Minibinder design against a DUF924 domain-containing protein

The target was a DUF924 domain-containing protein from Sulfitobacter litoralis.

Target sequence: MKTAEEVREFWIDQVGPEGWYAVREELDDAIRTQFLETWELIGTGRLDSWLTRAEGALAYLILADQFPRNMFRESGRAFSTDVRALKAAQTVVRKEWDQLIDAPARQFFYLPFMHSESLTDQDHCVRLICERMPGAGDTLMHAQAHRHVIRKYGRFPYRNDALGRRSTPAESAYLNAGGYAHTLGSMA

Starting binder sequence: MSRDEVKRQARALLEELEVWRREGGSAGTLEMAQEAAAMIRKINQFDDPELRELKRRLKRFFEYI

Here is the predicted structure of the unmutated complex.
Amino acid sequence: MKTAEEVREFWIDQVGPEGWYAVREELDDAIRTQFLETWELIGTGRLDSWLTRAEGALAYLILADQFPRNMFRESGRAFSTDVRALKAAQTVVRKEWDQLIDAPARQFFYLPFMHSESLTDQDHCVRLICERMPGAGDTLMHAQAHRHVIRKYGRFPYRNDALGRRSTPAESAYLNAGGYAHTLGSMA
Amino acid sequence: MSRDEVKRQARALLEELEVWRREGGSAGTLEMAQEAAAMIRKINQFDDPELRELKRRLKRFFEYI
């Protein structure tokens, strides 16, 4: 079992911004090796003590929202702790604990909102980034892109296969045109 | 455009994207995504196993799920 400090040191200090959104097999393998057992504890309540302060909450959100996306590519398991991550993020943001953590790490308090298939959460994400991460142009761009997808389809169609969801004809055309790459390209 | 030319262009774009990602991948995100989407439209004109794999790799570059 890893500690909240070990999660933060790994992700923030060792990996850093150049690795946070990379698709690299070595990084994915390192995350599985070091943190899979700890991630499996989220549903048990044994990590709830991490949610008692800002730095612990940051680690919890990285573990629950980010690491599954590295560990479980092309699987619905990538999203299996998203609801828990979002609930924790809502509490932390209401307490303003996110503001105790400097950018760029602060973004990890908002990614659970960005990953929600709720337009309300998408709108909240955009507002949080505008208000609490001024000058974070890339983060805002991705928040707006995610919100555009939810506005148009009500969900993220590129998750459909991993989640066993049947795509509508409009979603199939979107996926065929490139999915999220198409959304980003349309904003250029 | 021929199937072989589309294969060459798709491979070249994937190499360019790899360099772009290693260098931080922040400047020109929208432009790179636009190029990827344009390449995917060209790939869609063919029923070819290698082109389907190249398309999958292009889409993966912009997957922020």

All structures, and all judgments of whether binding rose, fell or held, were computed rather than measured.

Round 1 combined Ser26→Arg, Lys59→Asn and Ile65→Met, and came out behind the starting design in the prediction. Lys59, in the binder's third helix, had hydrogen-bonded to the backbone of target Leu175, which the shorter Asn only brushed. At the C-terminus, Met65 lay against target His142 and Tyr180, giving up Ile65's contacts with target Arg69 and Phe79. Loop residue 26 stayed marginal. The start remained the working design.

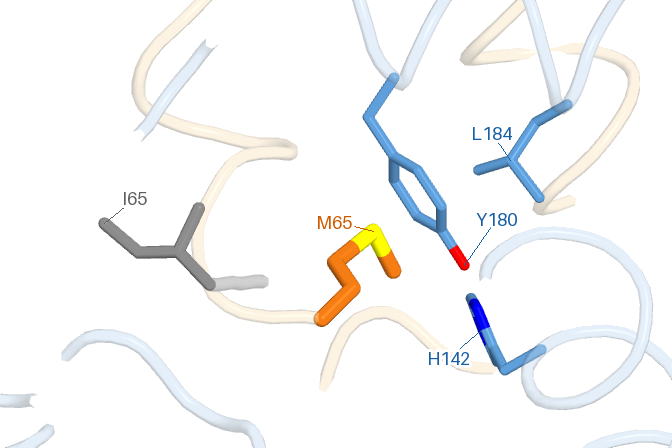
Ile65→Met near target His142, Tyr180 and Leu184, with the old binder laid onto the new pose; the old side chain is gray, the new one orange and target residues blue. Each close-up shows one of several predicted models, with close polar atoms joined by dashes; the text goes by what most predictions agree on, which may be fewer bonds.

Round 2, Asn44→Leu with Tyr64→Ser, was predicted to bind more weakly and was dropped. Leu44, in the second helix, still touched target Asn176 but had no polar group to keep the hydrogen bond to its backbone. In the binder's tail, Ser64 bonded to target Tyr21 but lost the ring's contacts with target His142 and Tyr180.

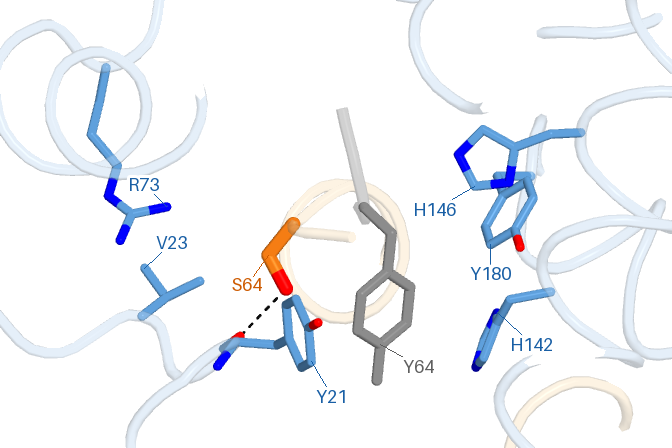
Tyr64→Ser with target Tyr21, His142 and Tyr180.

In round 3, Lys59→Leu, Tyr64→Asp and Ile65→Ala were together predicted to be damaging. Leu59 could not hydrogen-bond to target Leu175, Asp64 found no stable partner, and Ala65 only grazed target His142 and His146. Shrinking both tail residues probably left too little surface against the target. None was kept.

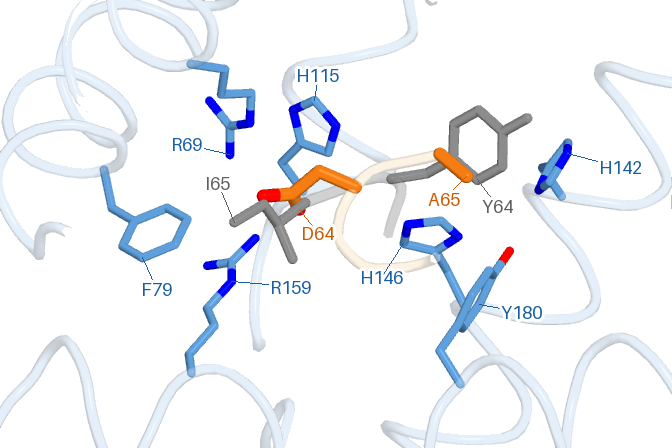
Tyr64→Asp and Ile65→Ala with target Arg69, Phe79, His142 and Tyr180.

Round 4 tried Lys55→Arg and Tyr64→Phe, which came out behind in the prediction and were discarded. Lys55, in the third helix, had hydrogen-bonded to both the backbone and side chain of target Asn176, whereas Arg held no lasting contact despite its equal charge. Phe64, lacking the hydroxyl, shifted to target Val23 and Arg73.

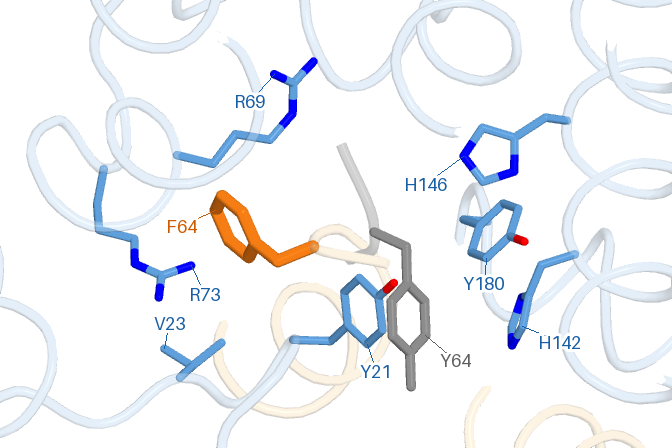
Tyr64→Phe with target Tyr21, Val23, Arg73 and Tyr180.

Round 5 brought Leu30→Ile, Asn44→Ser and Lys59→His, and the variant was predicted to bind more tightly. Ile30, in the second helix, kept the nonpolar contacts with target Met141 and Met187 and added Gly185. Ser44 and His59 preserved the hydrogen bonds to the backbone of target Asn176 and Leu175 while also nestling against those residues. Binder Gln34 gained a bond to target Gly185, and binder Arg60 no longer sat near the like charge of target Arg73. Closer fit without loss of those backbone bonds may explain the gain, though no mutation was isolated. This became the working design.

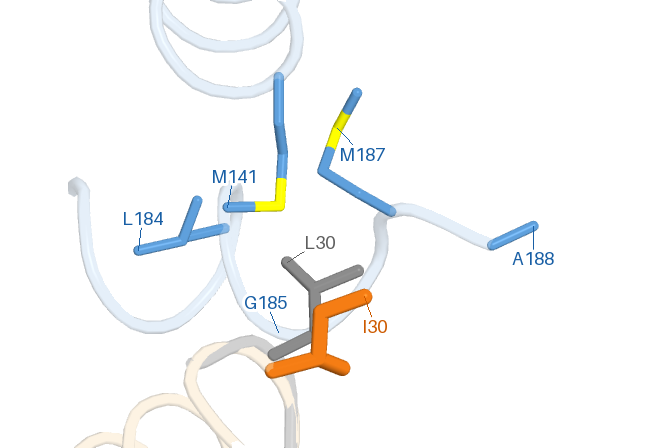
Leu30→Ile with target Met141, Leu184, Gly185 and Met187.

Round 6 added Arg21→Lys and Phe61→Leu, and came out ahead in the prediction. Lys21, in the first helix, retained Arg's hydrogen bond to the backbone of target Tyr21 and also met target Val23, both by close contact and through a backbone-to-backbone bond. Leu61, in the third helix, settled against the same valine, which Phe had only skimmed. Binder Arg22 gained a bond to target Arg24 and a salt bridge with target Glu26. The pair seemed to seat the binder better along this target loop, and both joined the working design.

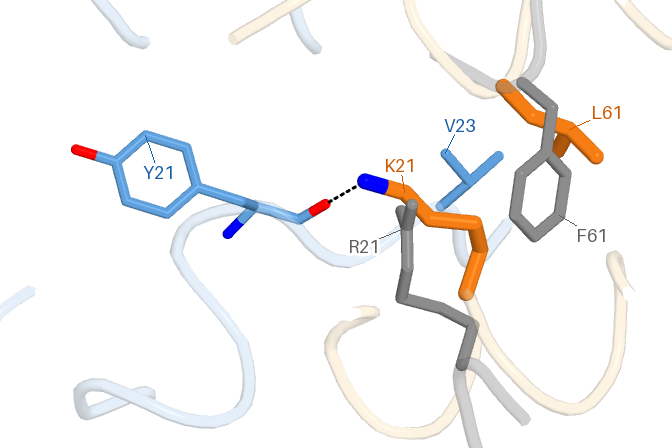
Arg21→Lys and Phe61→Leu with target Tyr21 and Val23, the old binder laid onto the new pose.

Round 7, with Ala33→Leu, Gln34→Ile and Tyr64→Leu, was predicted to bind far more weakly and was rejected. Ala33 faced target Ala181 and Leu184, where a leucine may have wedged the helices apart, since binder Thr29 and Ile30 both lost target Met141. Ile34 forfeited the hydrogen bond to target Gly185. Tyr64 by now lay against target Arg69 and Phe79 and bonded to the backbone of Glu74; of these, Leu kept only Phe79.

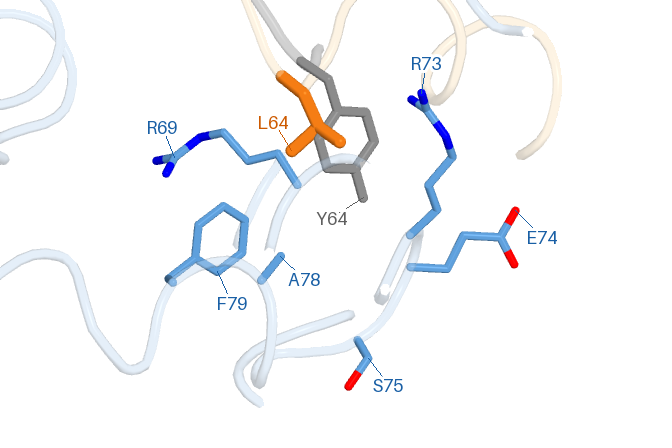
Tyr64→Leu with target Arg69, Arg73, Glu74 and Phe79.

In round 8, Ala37→Leu, Arg41→Lys and Phe62→Ala fell far behind in the prediction and were set aside. The binder could not be placed reliably, so the new contacts were unknown. Ala37 had rested on target Ala181 and His182, Arg41 on target Ala177, and Phe62 on target Ala181 and Leu184. Crowding at 37 and a cavity at 62 were both plausible causes.

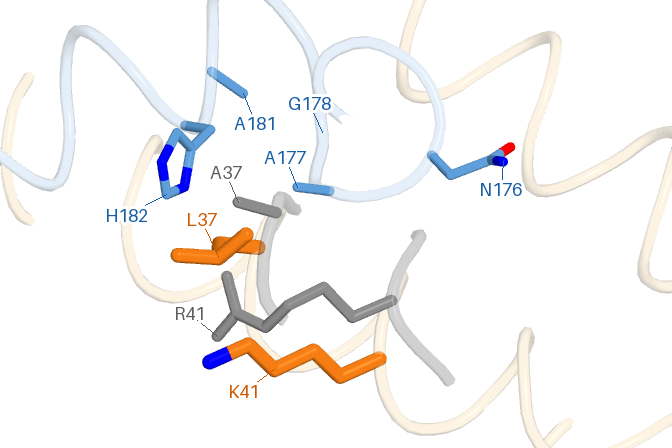
Ala37→Leu and Arg41→Lys with target Ala177, Ala181 and His182.

Round 9 introduced Lys21→Leu, Arg22→Leu and Ala36→Ile, a set predicted to be damaging. Leu21 lost hold of target Tyr21 and Val23, while Leu22 gave up the bond to target Arg24 and the salt bridge with Glu26. Ile36, in the second helix, made fuller contact with target Ala181, apparently too little to compensate. The working design stood.

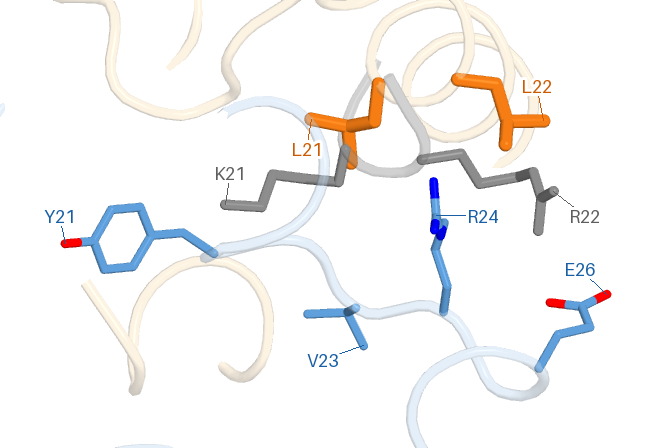
Arg22→Leu and Lys21→Leu with target Tyr21, Val23, Arg24 and Glu26.

Round 10 made Ala37→Gly, Ile40→Leu and Arg41→His, was predicted to bind more weakly, and went no further. All three thinned the second helix's contacts. Gly37 lacked the methyl that had met target Ala181 and His182, Leu40 kept target Gly178 but lost Asn176, and His41 scarcely reached target Ala177. Glycine may also have loosened the helix.

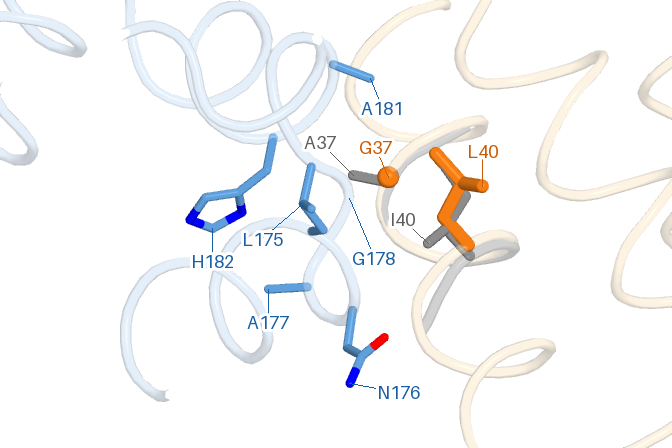
Ile40→Leu and Ala37→Gly with target Asn176, Gly178, Ala181 and His182.

For round 11, Arg22→Gln, Arg60→Lys and Phe62→Tyr came out behind in the prediction and were not kept. Neutral Gln22 held target Arg24 but lost the salt bridge to Glu26. Lys60 preserved Arg's salt bridge with target Glu74, and Tyr62 kept Phe's contacts while adding target Tyr180. Binder Leu61 slipped off target Val23. These modest shifts did not single out a cause.

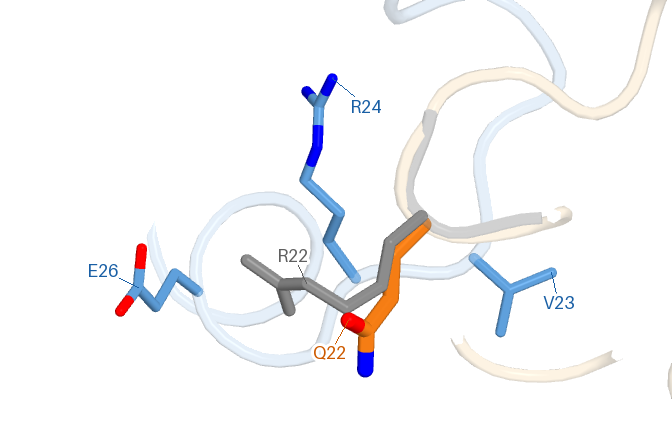
Arg22→Gln with target Val23, Arg24 and Glu26.

Round 12 paired Ala33→Val with Phe62→Leu, was predicted to be severely damaging, and was dropped. Val33 still touched target Ala181 and Leu184, but binder Thr29 and Ile30 again lost target Met141, as with Leu33, suggesting little spare room here. The smaller Leu62 no longer reached target Leu184.

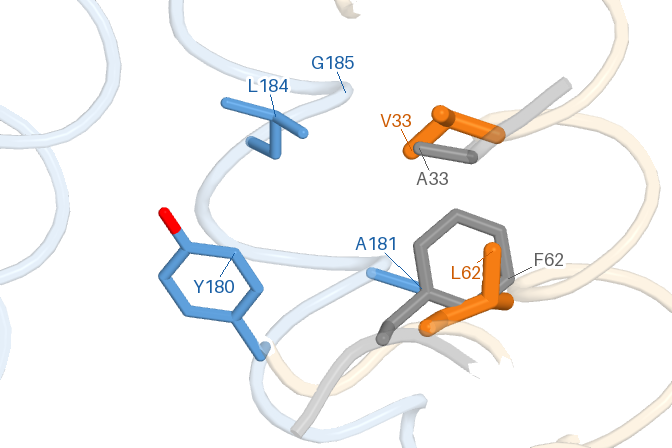
Ala33→Val and Phe62→Leu with target Ala181 and Leu184.

In round 13, Glu16→Arg and Ala33→Gly were predicted to be tolerated, with binding about level. Position 16, in the first helix, had no persistent target contact with either charge. Gly33 touched the target only lightly around Ala181, so leaving space here seemed less costly than adding bulk. Without a gain, the working design stayed.

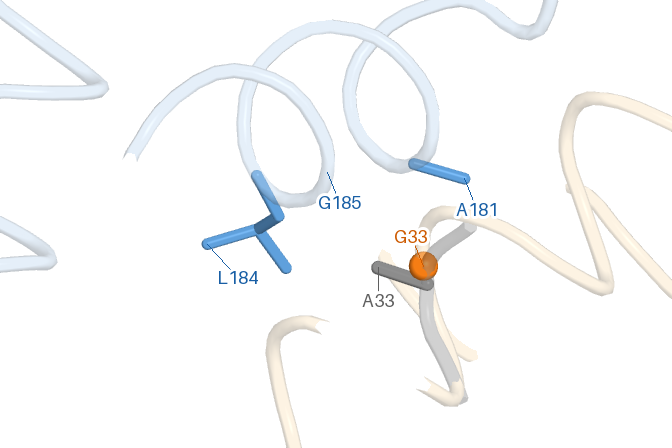
Ala33→Gly with target Ala181, Leu184 and Gly185.

Round 14, Arg41→Ile with Phe62→Lys, came out far behind in the prediction and was discarded. No dependable binding geometry emerged. A charged lysine was probably a poor substitute for the ring covering nonpolar target Ala181 and Leu184, although replacing Arg41, which had lain against target Ala177, may also have contributed.

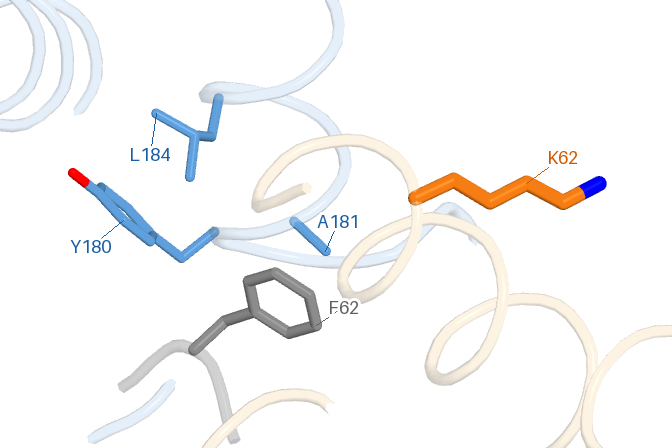
Phe62→Lys with target Tyr180, Ala181 and Leu184, the variant laid onto the earlier design's pose.

Round 15 tested Lys21→Phe and Ser44→His, which were predicted to weaken binding and were left out. Phe21 lost target Tyr21 and Val23, and neighboring binder Arg22 lost its bonds to target Arg24 and Glu26. His44, like Leu44 earlier, touched target Asn176 without bonding to its backbone.

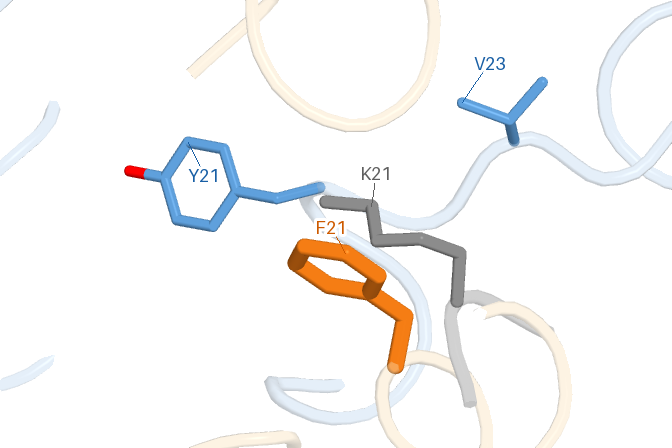
Lys21→Phe with target Tyr21 and Val23.

Round 16 substituted Lys21→Ala and Arg22→Asn, and came out about even in the prediction. Ala21 kept the backbone bond and close contact with target Val23, and Asn22 did the same with target Arg24. The bond to target Tyr21 and the salt bridge to target Glu26 vanished at little cost, suggesting that backbone pairing mattered more than charge. The working design was unchanged.

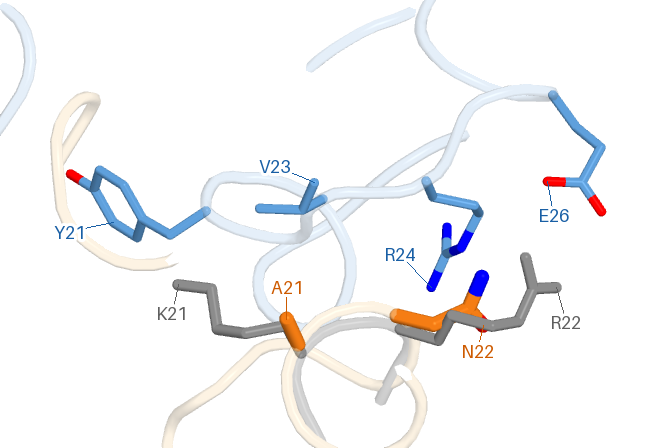
Arg22→Asn and Lys21→Ala with target Tyr21, Val23, Arg24 and Glu26.

Round 17 combined Gly24→Arg, Ala36→Val and Ile65→Val, was predicted to bind more weakly, and was not adopted. Val65 kept Ile's contact with target His142 and its backbone bonds to target His115 and His146, while Val36 leaned on target Ala181. Arg24, in the binder's loop, found no partner, and binder Lys21 lost target Tyr21 and Val23. The loop may have needed glycine's flexibility to position the first helix.

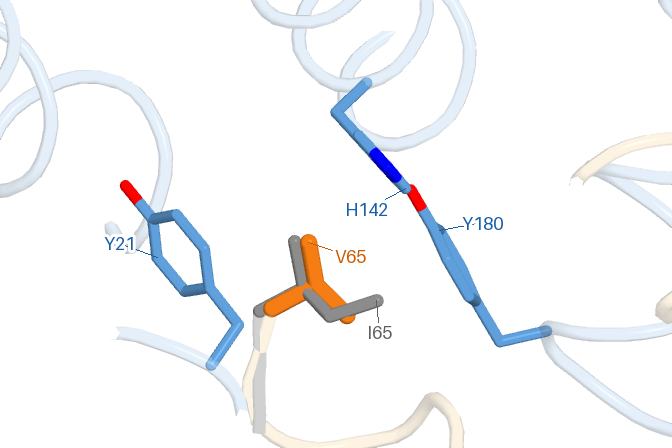
Ile65→Val with target Tyr21, His142 and Tyr180.

The best design overall came from round 6 and carried Arg21→Lys, Leu30→Ile, Asn44→Ser, Lys59→His and Phe61→Leu. It was predicted to bind far more tightly than the start, with a confidently modelled interface.

Final binder sequence: MSRDEVKRQARALLEELEVWKREGGSAGTIEMAQEAAAMIRKISQFDDPELRELKRRLHRLFEYI

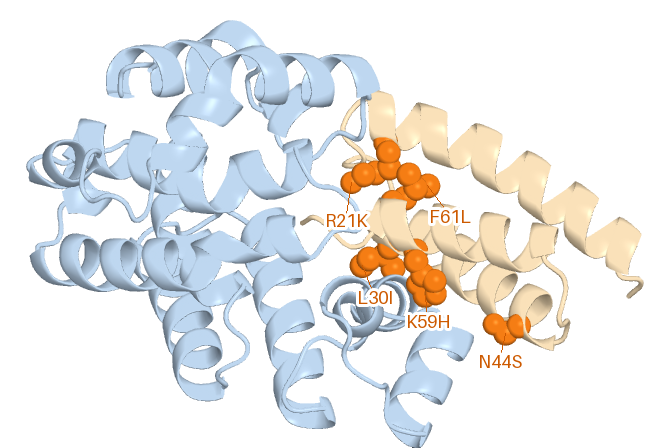
The whole final complex, target pale blue and binder pale orange, with side chains that differ from the start as orange spheres.

Since mutations were always tried in groups, preferences at single positions remained inferences. At the center, the predictions favored a close nonpolar fit: binder Phe62 over target Ala181 and Leu184, Ala or Gly at 33, Ala at 37, and Ile30 against target Met141 and Met187. Around it, they favored side chains able to donate hydrogen bonds, with binder Gln34 to target Gly185, Ser44 and Lys55 to target Asn176, and His59 to target Leu175. Binder Ile40 and Arg41 covered the neighboring target residues 176 to 178.

At the edges, the predictions favored backbone pairing of binder residues 21 and 22 with target Val23 and Arg24, binder Leu61 against that valine, and positive charge at binder 56 and 60 facing target Glu74. The tail did best with Tyr64 against target Arg69 and Phe79, and Ile65 at target His142. They disfavored designs with extra bulk at binder 33 or 37, large hydrophobic residues at 21, or replacements for Gly24 or Tyr64, and above all those with a nonaromatic residue in place of Phe62.